# Side-chain replacements in a nanobody against a DUF3221 protein

The nanobody covered a mixed surface on a DUF3221 domain-containing protein from Pontibacillus yanchengensis. Several strands supplied hydrophobic and acidic side chains, with a charged helix and a serine-rich loop nearby.

Target sequence: MKKLIPFILVAFVLGSCGQSSNQQEGIVALKKDDVNNLTEILLIPNTSEDEISNKNAEELEDMAKEEDGAYYHFPREEYKSLKIGNKIIVNWDGSQSSSDPPLRTAEKIKVVSN

Starting nanobody: QVQLVESGGGLVQAGGSLRLSCAASGITSSIVENGWYRQAPGKERELVAGIRVLSGRTYYADSVKGRFTISRDNAKNTVYLQMNSLKPEDTAVYYCAAVALLGRLVTYWGQGTQVTVSS

Folding the sequences together gives this model.
Amino acid sequence: MKKLIPFILVAFVLGSCGQSSNQQEGIVALKKDDVNNLTEILLIPNTSEDEISNKNAEELEDMAKEEDGAYYHFPREEYKSLKIGNKIIVNWDGSQSSSDPPLRTAEKIKVVSN
Amino acid sequence: QVQLVESGGGLVQAGGSLRLSCAASGITSSIVENGWYRQAPGKERELVAGIRVLSGRTYYADSVKGRFTISRDNAKNTVYLQMNSLKPEDTAVYYCAAVALLGRLVTYWGQGTQVTVSS
């Protein structure tokens, strides 16, 4: 009689897939209001307010490229209290531009309490 | 509904210059980003340069930095690509793109203009 060899189900190593689909957490590094009833922010993951301080827009974009960050658009009249340095969680609709950092449309923004 | 019309392509010797234009019509107030892309035979379409309309920030592929400049005339809804110090490797069909926010982001493409750089 042959013994059944248990098939070892290798648990997938969950990589650094740090976000569910279409969600990103990070620090607001740039904010520009209102040319077309929109606000645009640059979100940089894996950083802090101190690390973005005193950096120019080019340097902040380079940080965003390295950290897989993005620009987000949302209606100007929403989230008016949002400031540079806030830590937030953004959900977006899955559409984005081909630029790097990409442009995305925010569906929901939650400010993370300190 | 955005329509894009490119112009300014052609044949040029290496080291020369060309200026591409892309005129937008339709719901142009919805445009939030413009770009220039190129596709050489047997290759995938690649980003060359982009501009965010709201901030005016520009982006370039590494292969064209310092040689190409994207700009936008907001009053004319026209985006330009100034191409200097052209190389045979820049030979491609160049496409204008516009990213519009129409409930969601939608990309519109021009039909393309041929740029040929001879040695």

Residues are numbered sequentially along each chain, not by an antibody scheme. All structures here were modeled, so every effect on binding should be read as a prediction, not a measurement. Each mutant was made from, and compared with, the best design at that point, called the parent sequence.

## L101Y

Leu101, in the binder's CDR3, lay against the target's Leu38 and Thr105. Its replacement with tyrosine was computed to be roughly neutral, and the parent sequence was retained. The ring reached the same partners, suggesting room for a larger side chain but little reward for it. Elsewhere, binder Leu105 lost its hold on target Ser95.

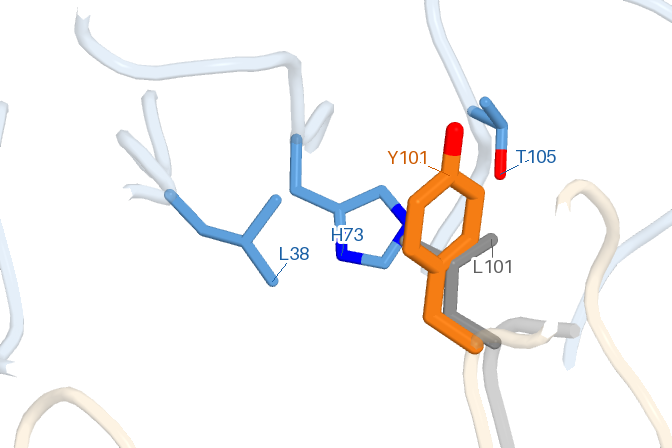
L101Y is shown with the old side chain in gray, the new one in orange, and the target's Leu38, His73 and Thr105 in blue. Throughout, dashed lines are the polar contacts of just the one model drawn; the text follows the consensus of the predictions, so the two can differ.

## E33H

In CDR1, the binder's Glu33 hydrogen-bonded to Ser97 and Ser99 of the target loop. The histidine mutant scored below the parent sequence. The binder shifted, and His33 rested against target Leu103 without bonding to either serine. A carboxylate readily accepts hydrogen bonds from hydroxyl groups, an arrangement the imidazole ring apparently could not reproduce.

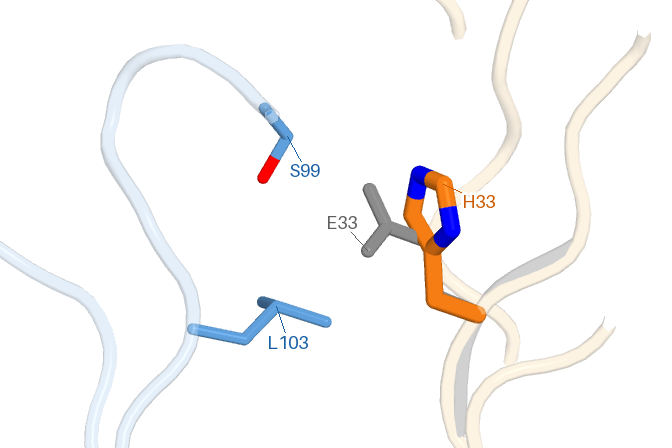
E33H is shown near target Ser99 and Leu103, with the old binder laid onto the new pose.

## R52V and L54Y

This mutant altered CDR2. Binder Arg52 had leaned on target Tyr71 and hydrogen-bonded to Ser99 and the Pro101 backbone, while binder Leu54 had touched target Asp34 and Glu40. The pair underperformed in silico, and the complex could not be modeled with confidence. Valine cannot make arginine's hydrogen bonds, and tyrosine may have been too bulky, but their effects could not be separated.

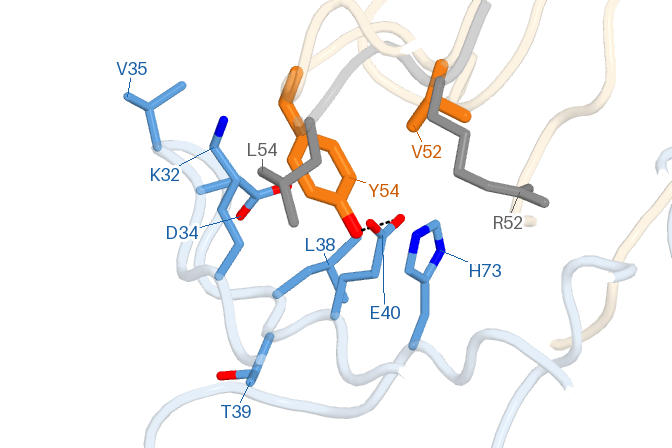
R52V and L54Y are shown with target residues including Lys32, Asp34, Leu38, Glu40 and His73.

## R57P

The binder's Arg57 reached from CDR2 to the target helix, contacting Ala57 and forming a salt bridge with Glu61. Proline at this position was expected to reduce affinity. No reliable binding mode emerged. Loss of the positive charge was a plausible cause, although proline's constraint on the backbone may have contributed.

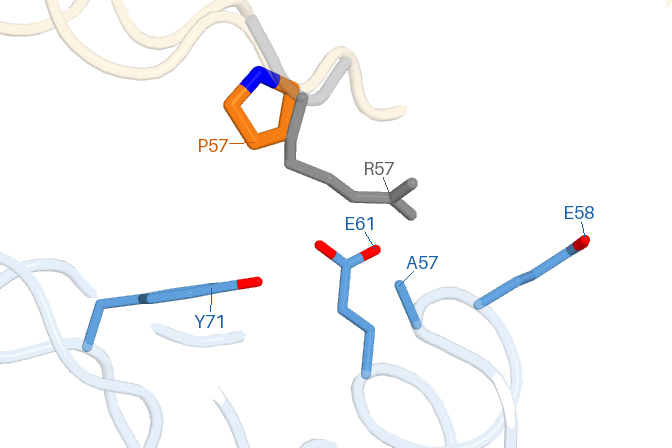
R57P is shown with the target's Ala57, Glu58, Glu61 and Tyr71.

## V32M

Val32 of the binder's CDR1 sat against target His73 and Leu103. With methionine in its place, the mutant scored level with the parent sequence and was not kept. Met32 preserved those contacts and extended to target Leu38. The cost of ordering a flexible side chain may have offset the extra packing.

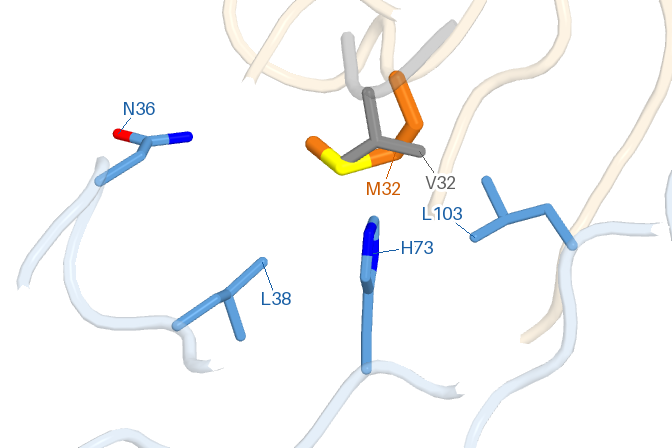
V32M is shown among target Asn36, Leu38, His73 and Leu103.

## G103D

Gly103, in the binder's CDR3, only grazed target Asp93. Replacement with aspartate left predicted affinity essentially unchanged, so glycine stayed. Asp103 found no lasting partner on the target, which probably explained why the added charge mattered so little.

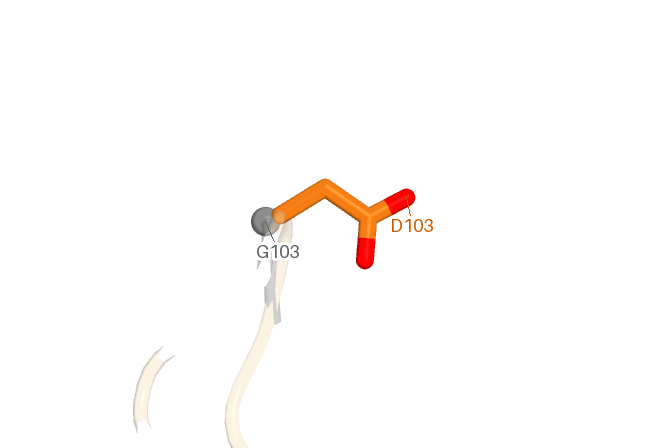
G103D is shown with no target residue close enough to be drawn.

## V32L and Y59Q

Binder Val32, which contacted target His73 and Leu103, became leucine. At the same time, glutamine replaced CDR2 Tyr59, which had only brushed target Glu61, Tyr71, Asp100 and Pro101. The mutant outperformed in silico and became the parent sequence.

Leu32 added contact with target Leu38, and Gln59 hydrogen-bonded to the backbone of target Asp100, although binder Arg52 lost its bond to Ser99. Methionine had also reached Leu38, without benefit, which hinted at a role for the glutamine. Neither replacement was tested alone, however, so the credit belonged to the pair.

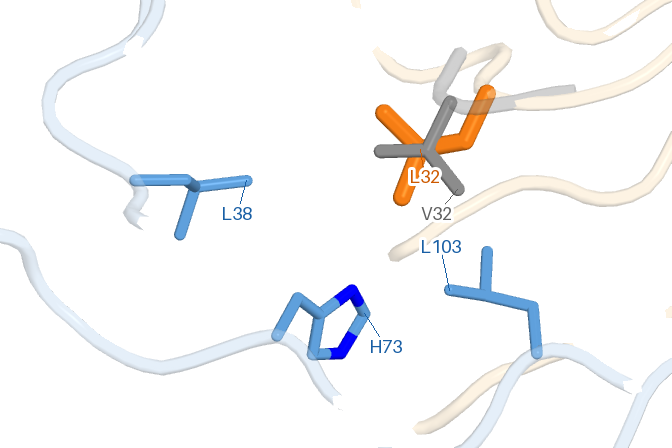
V32L is shown with the target's Leu38, His73 and Leu103.

## E33Q and R52K

Binder Glu33 now touched target Leu103 as well as bonding to Ser97 and Ser99, while binder Arg52 met target Tyr71 and the Pro101 backbone. Exchanging them for glutamine and lysine was computed to be unfavorable. Gln33 kept the bond to Ser97 but not to Ser99. Lys52 gave up Pro101 and formed a salt bridge with target Glu40. That ion pair apparently did not make up for the weakened attachment to the loop, though either replacement could have been responsible.

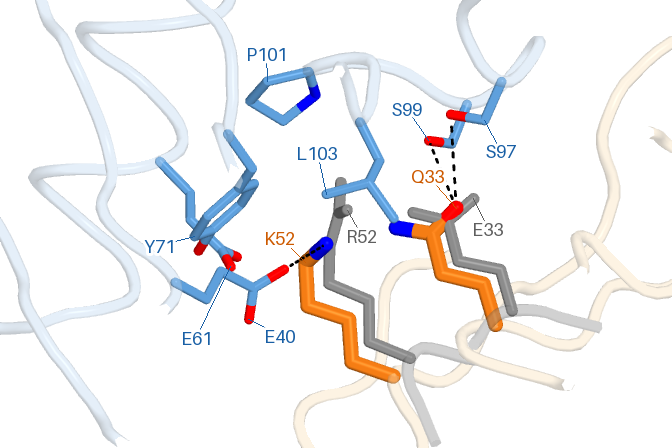
E33Q and R52K are shown with target residues including Glu40, Tyr71, Ser97, Ser99 and Pro101.

## L54V

The binder's Leu54, by now resting on target Asp34 alone, was shortened to valine. This replacement was expected to enhance affinity and was carried forward. Val54 touched both Asp34 and Glu40, and the neighboring binder Ser55 gained contact with target Lys32 and a backbone hydrogen bond to Glu40. The smaller side chain probably let CDR2 settle closer to the strands.

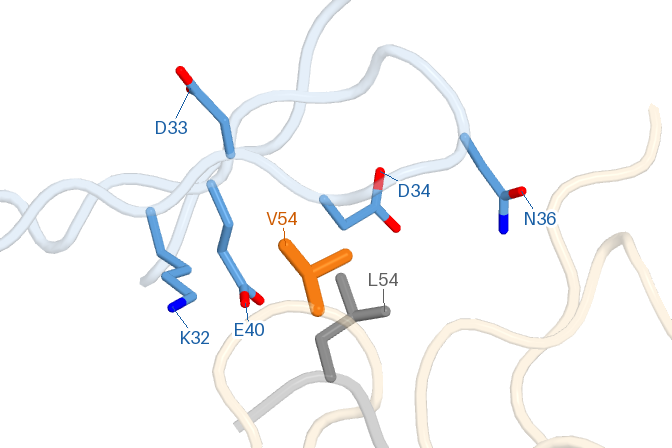
L54V is shown beside target Lys32, Asp33, Asp34, Asn36 and Glu40.

## S55N

Asparagine replaced binder Ser55, which lay against target Lys32 and bonded through its backbone to Glu40. The mutant scored below the parent sequence. Asn55 made only glancing contact with those residues and with target Glu61 and Tyr71. Its polar amide seemed to displace the serine's interactions without finding a partner of its own.

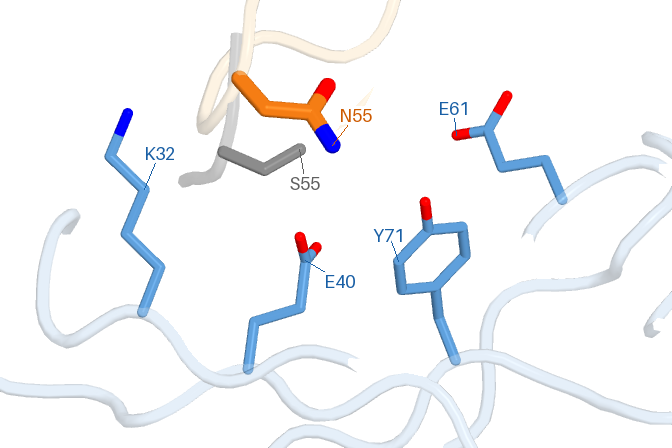
S55N is shown with the target's Lys32, Glu40, Glu61 and Tyr71.

## E33R

Here arginine took the place of binder Glu33, the hydrogen-bond partner of target Ser97 and Ser99. A large reduction in affinity was predicted. The mutant's placement on the target was too uncertain for contacts to be assigned. Arginine is longer, oppositely charged and a hydrogen-bond donor, so it was probably a poor match for a site that suited a carboxylate.

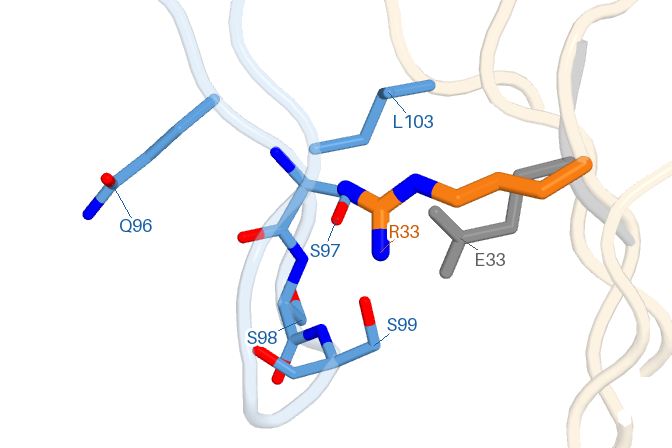
E33R is shown near target Gln96, Ser97, Ser98, Ser99 and Leu103, with the mutant laid onto the earlier design's pose.

## L105I

Binder Leu105, in CDR3, nestled among target Ser95, Gln96, Leu103 and Arg104, and its backbone hydrogen-bonded to Ser95. The isoleucine mutant performed about as well in silico, and the parent sequence stood. Ile105 kept these interactions and added target Ser97, but binder Glu33 lost its bond to that serine and binder Ser55 lost its contacts. The gains and losses may have balanced.

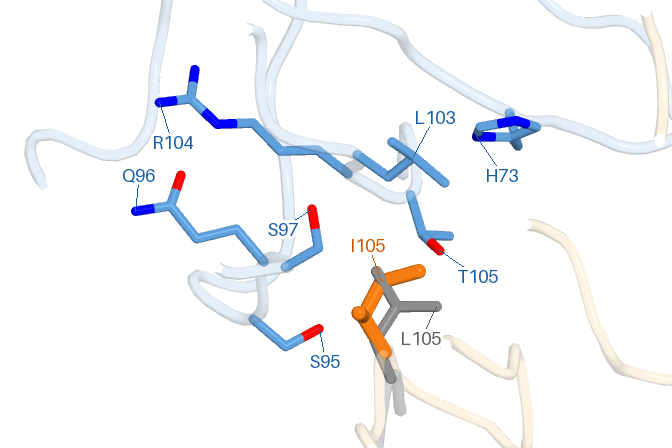
L105I is shown with target residues including Ser95, Gln96, Ser97, Leu103 and Arg104.

## R57N

Binder Arg57, still lying against target Ala57 and paired with Glu61, was changed to asparagine. The replacement was computed to be strongly unfavorable. Asn57 hydrogen-bonded to target Tyr71 but no longer engaged the helix, and the binder's Lys65 came close to the target's like-charged Lys65. Because both asparagine and proline underperformed, the lost salt bridge was the simplest shared explanation.

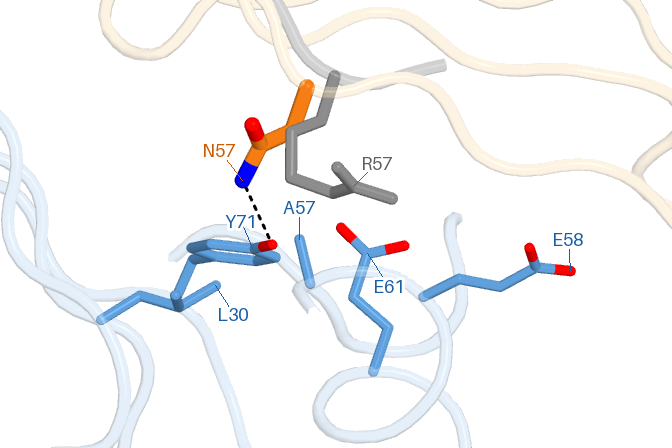
R57N is shown with target Leu30, Ala57, Glu58, Glu61 and Tyr71.

## S55L

Leucine was introduced at binder Ser55, which contacted target Lys32 and made a backbone hydrogen bond to Glu40. The mutant scored far above the parent sequence and succeeded it.

Leu55 lacked that hydrogen bond but spread across target Lys31, Lys32, Glu40 and Tyr71. Lysine and glutamate have nonpolar stems beneath their charged tips, and these, with the tyrosine ring, probably formed a surface better suited to leucine than to serine or the similarly sized asparagine. Elsewhere, binder Tyr37 gained a hydrogen bond to the target's Ser99 backbone, while binder Arg52 and Arg104 lost theirs to the backbones of Pro101 and Asp93, respectively.

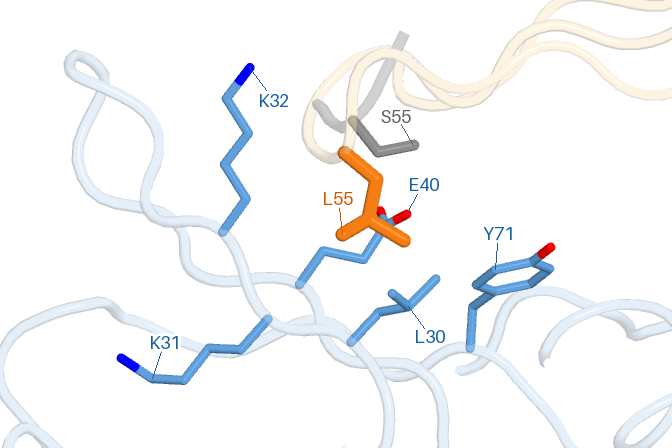
S55L is shown among the target's Leu30, Lys31, Lys32, Glu40 and Tyr71.

## L105W and T107D

Tryptophan replaced binder Leu105, seated among target Ser95, Gln96, Leu103 and Arg104. Aspartate replaced binder Thr107, which scarcely reached target Ser97. Together they were expected to reduce affinity sharply.

Trp105 extended to target His73 and Ser97, while Asp107 merely skimmed Ser98. However, binder Leu32, Glu33 and Tyr37 lost their interactions with target Leu103, Ser97 and Ser98, respectively. The large ring may have pushed its neighbors aside, although the added charge could not be excluded as a cause.

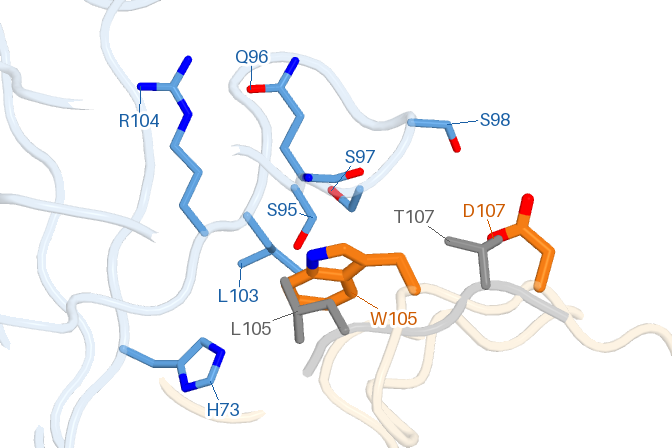
L105W and T107D are shown with target residues including His73, Ser95, Ser97, Ser98 and Leu103.

## E33Y

Binder Glu33, bonded as before to target Ser97 and Ser99, was replaced by tyrosine. This mutant underperformed by a wide margin in silico. Tyr33 lay against Ser99 but hydrogen-bonded to neither serine, and binder Leu105 lost its backbone bond to target Ser95. Like histidine, the aromatic side chain appeared unable to stand in for the carboxylate.

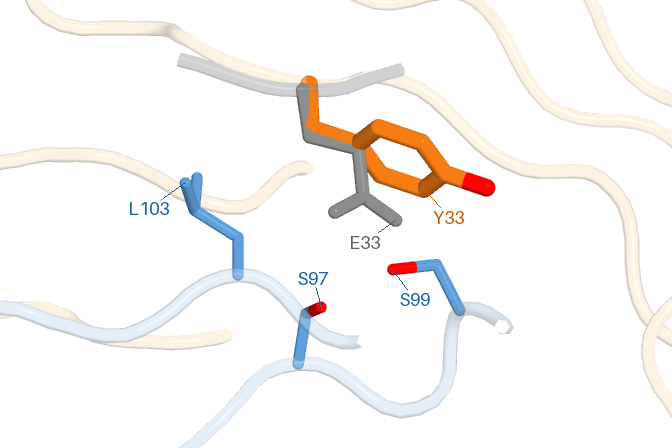
E33Y is shown with target Ser97, Ser99 and Leu103.

## E33Y and L101Y

Tyrosines replaced both binder Glu33, partner of target Ser97 and Ser99, and binder Leu101, which now rested on target His73. The mutant scored far below the parent sequence. Tyr101 added target Thr105, but Tyr33 again lacked the serine hydrogen bonds, and the binder's framework residues Tyr37 and Leu47 lost contact with the loop. E33Y alone had been similarly unfavorable, making it the likely cause.

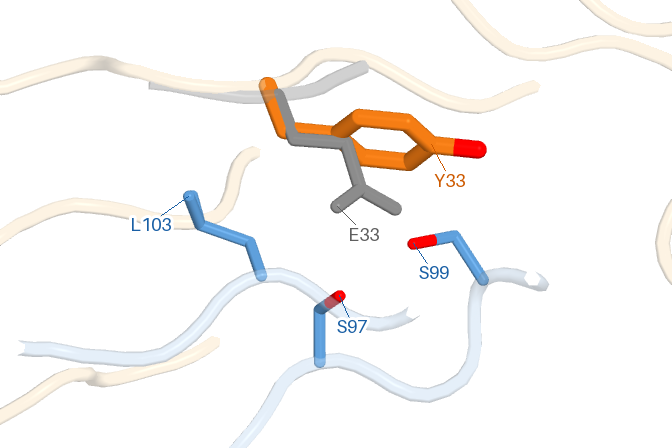
E33Y is shown in this double mutant beside target Ser97, Ser99 and Leu103.

## S29F and L101Y

Binder Ser29, in CDR1, had no persistent contact with the target, and binder Leu101 touched target His73. Their replacement with phenylalanine and tyrosine was computed to be about neutral, and neither was adopted. Phe29 also found no steady partner, while Tyr101 kept His73 and added Thr105. As with L101Y alone, the extra bulk seemed to offer little.

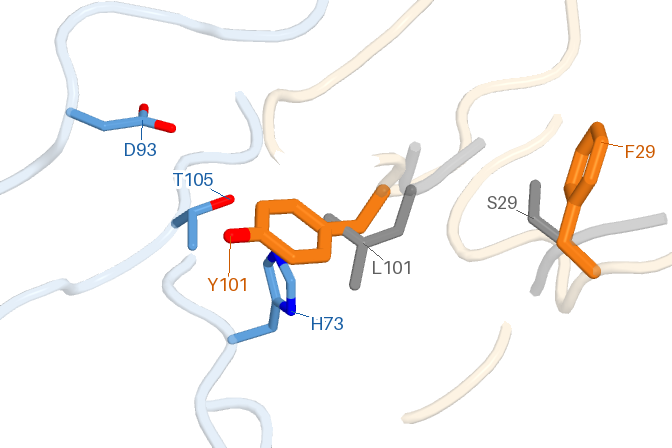
S29F and L101Y are shown with the target's His73, Asp93 and Thr105.

## The resulting nanobody

The best design carried V32L, L54V, S55L and Y59Q. It scored far above the starting nanobody, and its interface was modeled with confidence.

Final sequence: QVQLVESGGGLVQAGGSLRLSCAASGITSSILENGWYRQAPGKERELVAGIRVVLGRTQYADSVKGRFTISRDNAKNTVYLQMNSLKPEDTAVYYCAAVALLGRLVTYWGQGTQVTVSS

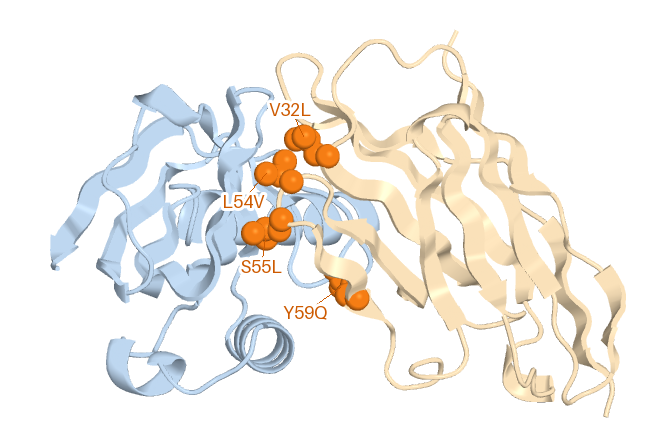
The whole final complex is shown with the target in pale blue, the binder in pale orange, and the side chains that differ from the start as orange spheres.

## What the predictions favored

At the target's serine-rich loop, the predictions favored glutamate at binder position 33, bonded to Ser97 and Ser99. Every mutant that replaced it underperformed. Binder Tyr37, Leu47, Gln59, Val99 and Trp109 also engaged this loop. Arginine was preferred at binder position 57, opposite target Glu61, and a salt bridge between binder Lys65 and target Glu58 added to the contact with the helix. Binder Arg52, against target Tyr71 and Ser99, appeared worth keeping, although it was never replaced alone.

Along the strands, the models favored aliphatic side chains of suitable size: a compact valine at binder position 54, leucine at 55 against target Lys31, Lys32, Glu40 and Tyr71, and a hydrophobic residue at 32 against target His73 and Leu103. Leucine or isoleucine served at binder position 105, with its backbone bonded to target Ser95. The replacements tried at binder positions 29, 101 and 103 offered no computed gain.

The predictions argued against an aromatic or basic residue at binder position 33, loss of the positive charge at 57, asparagine at 55, and tryptophan at 105 combined with aspartate at 107. Added contacts tended to be favorable only when the existing grip on the target's loop and helix was largely preserved.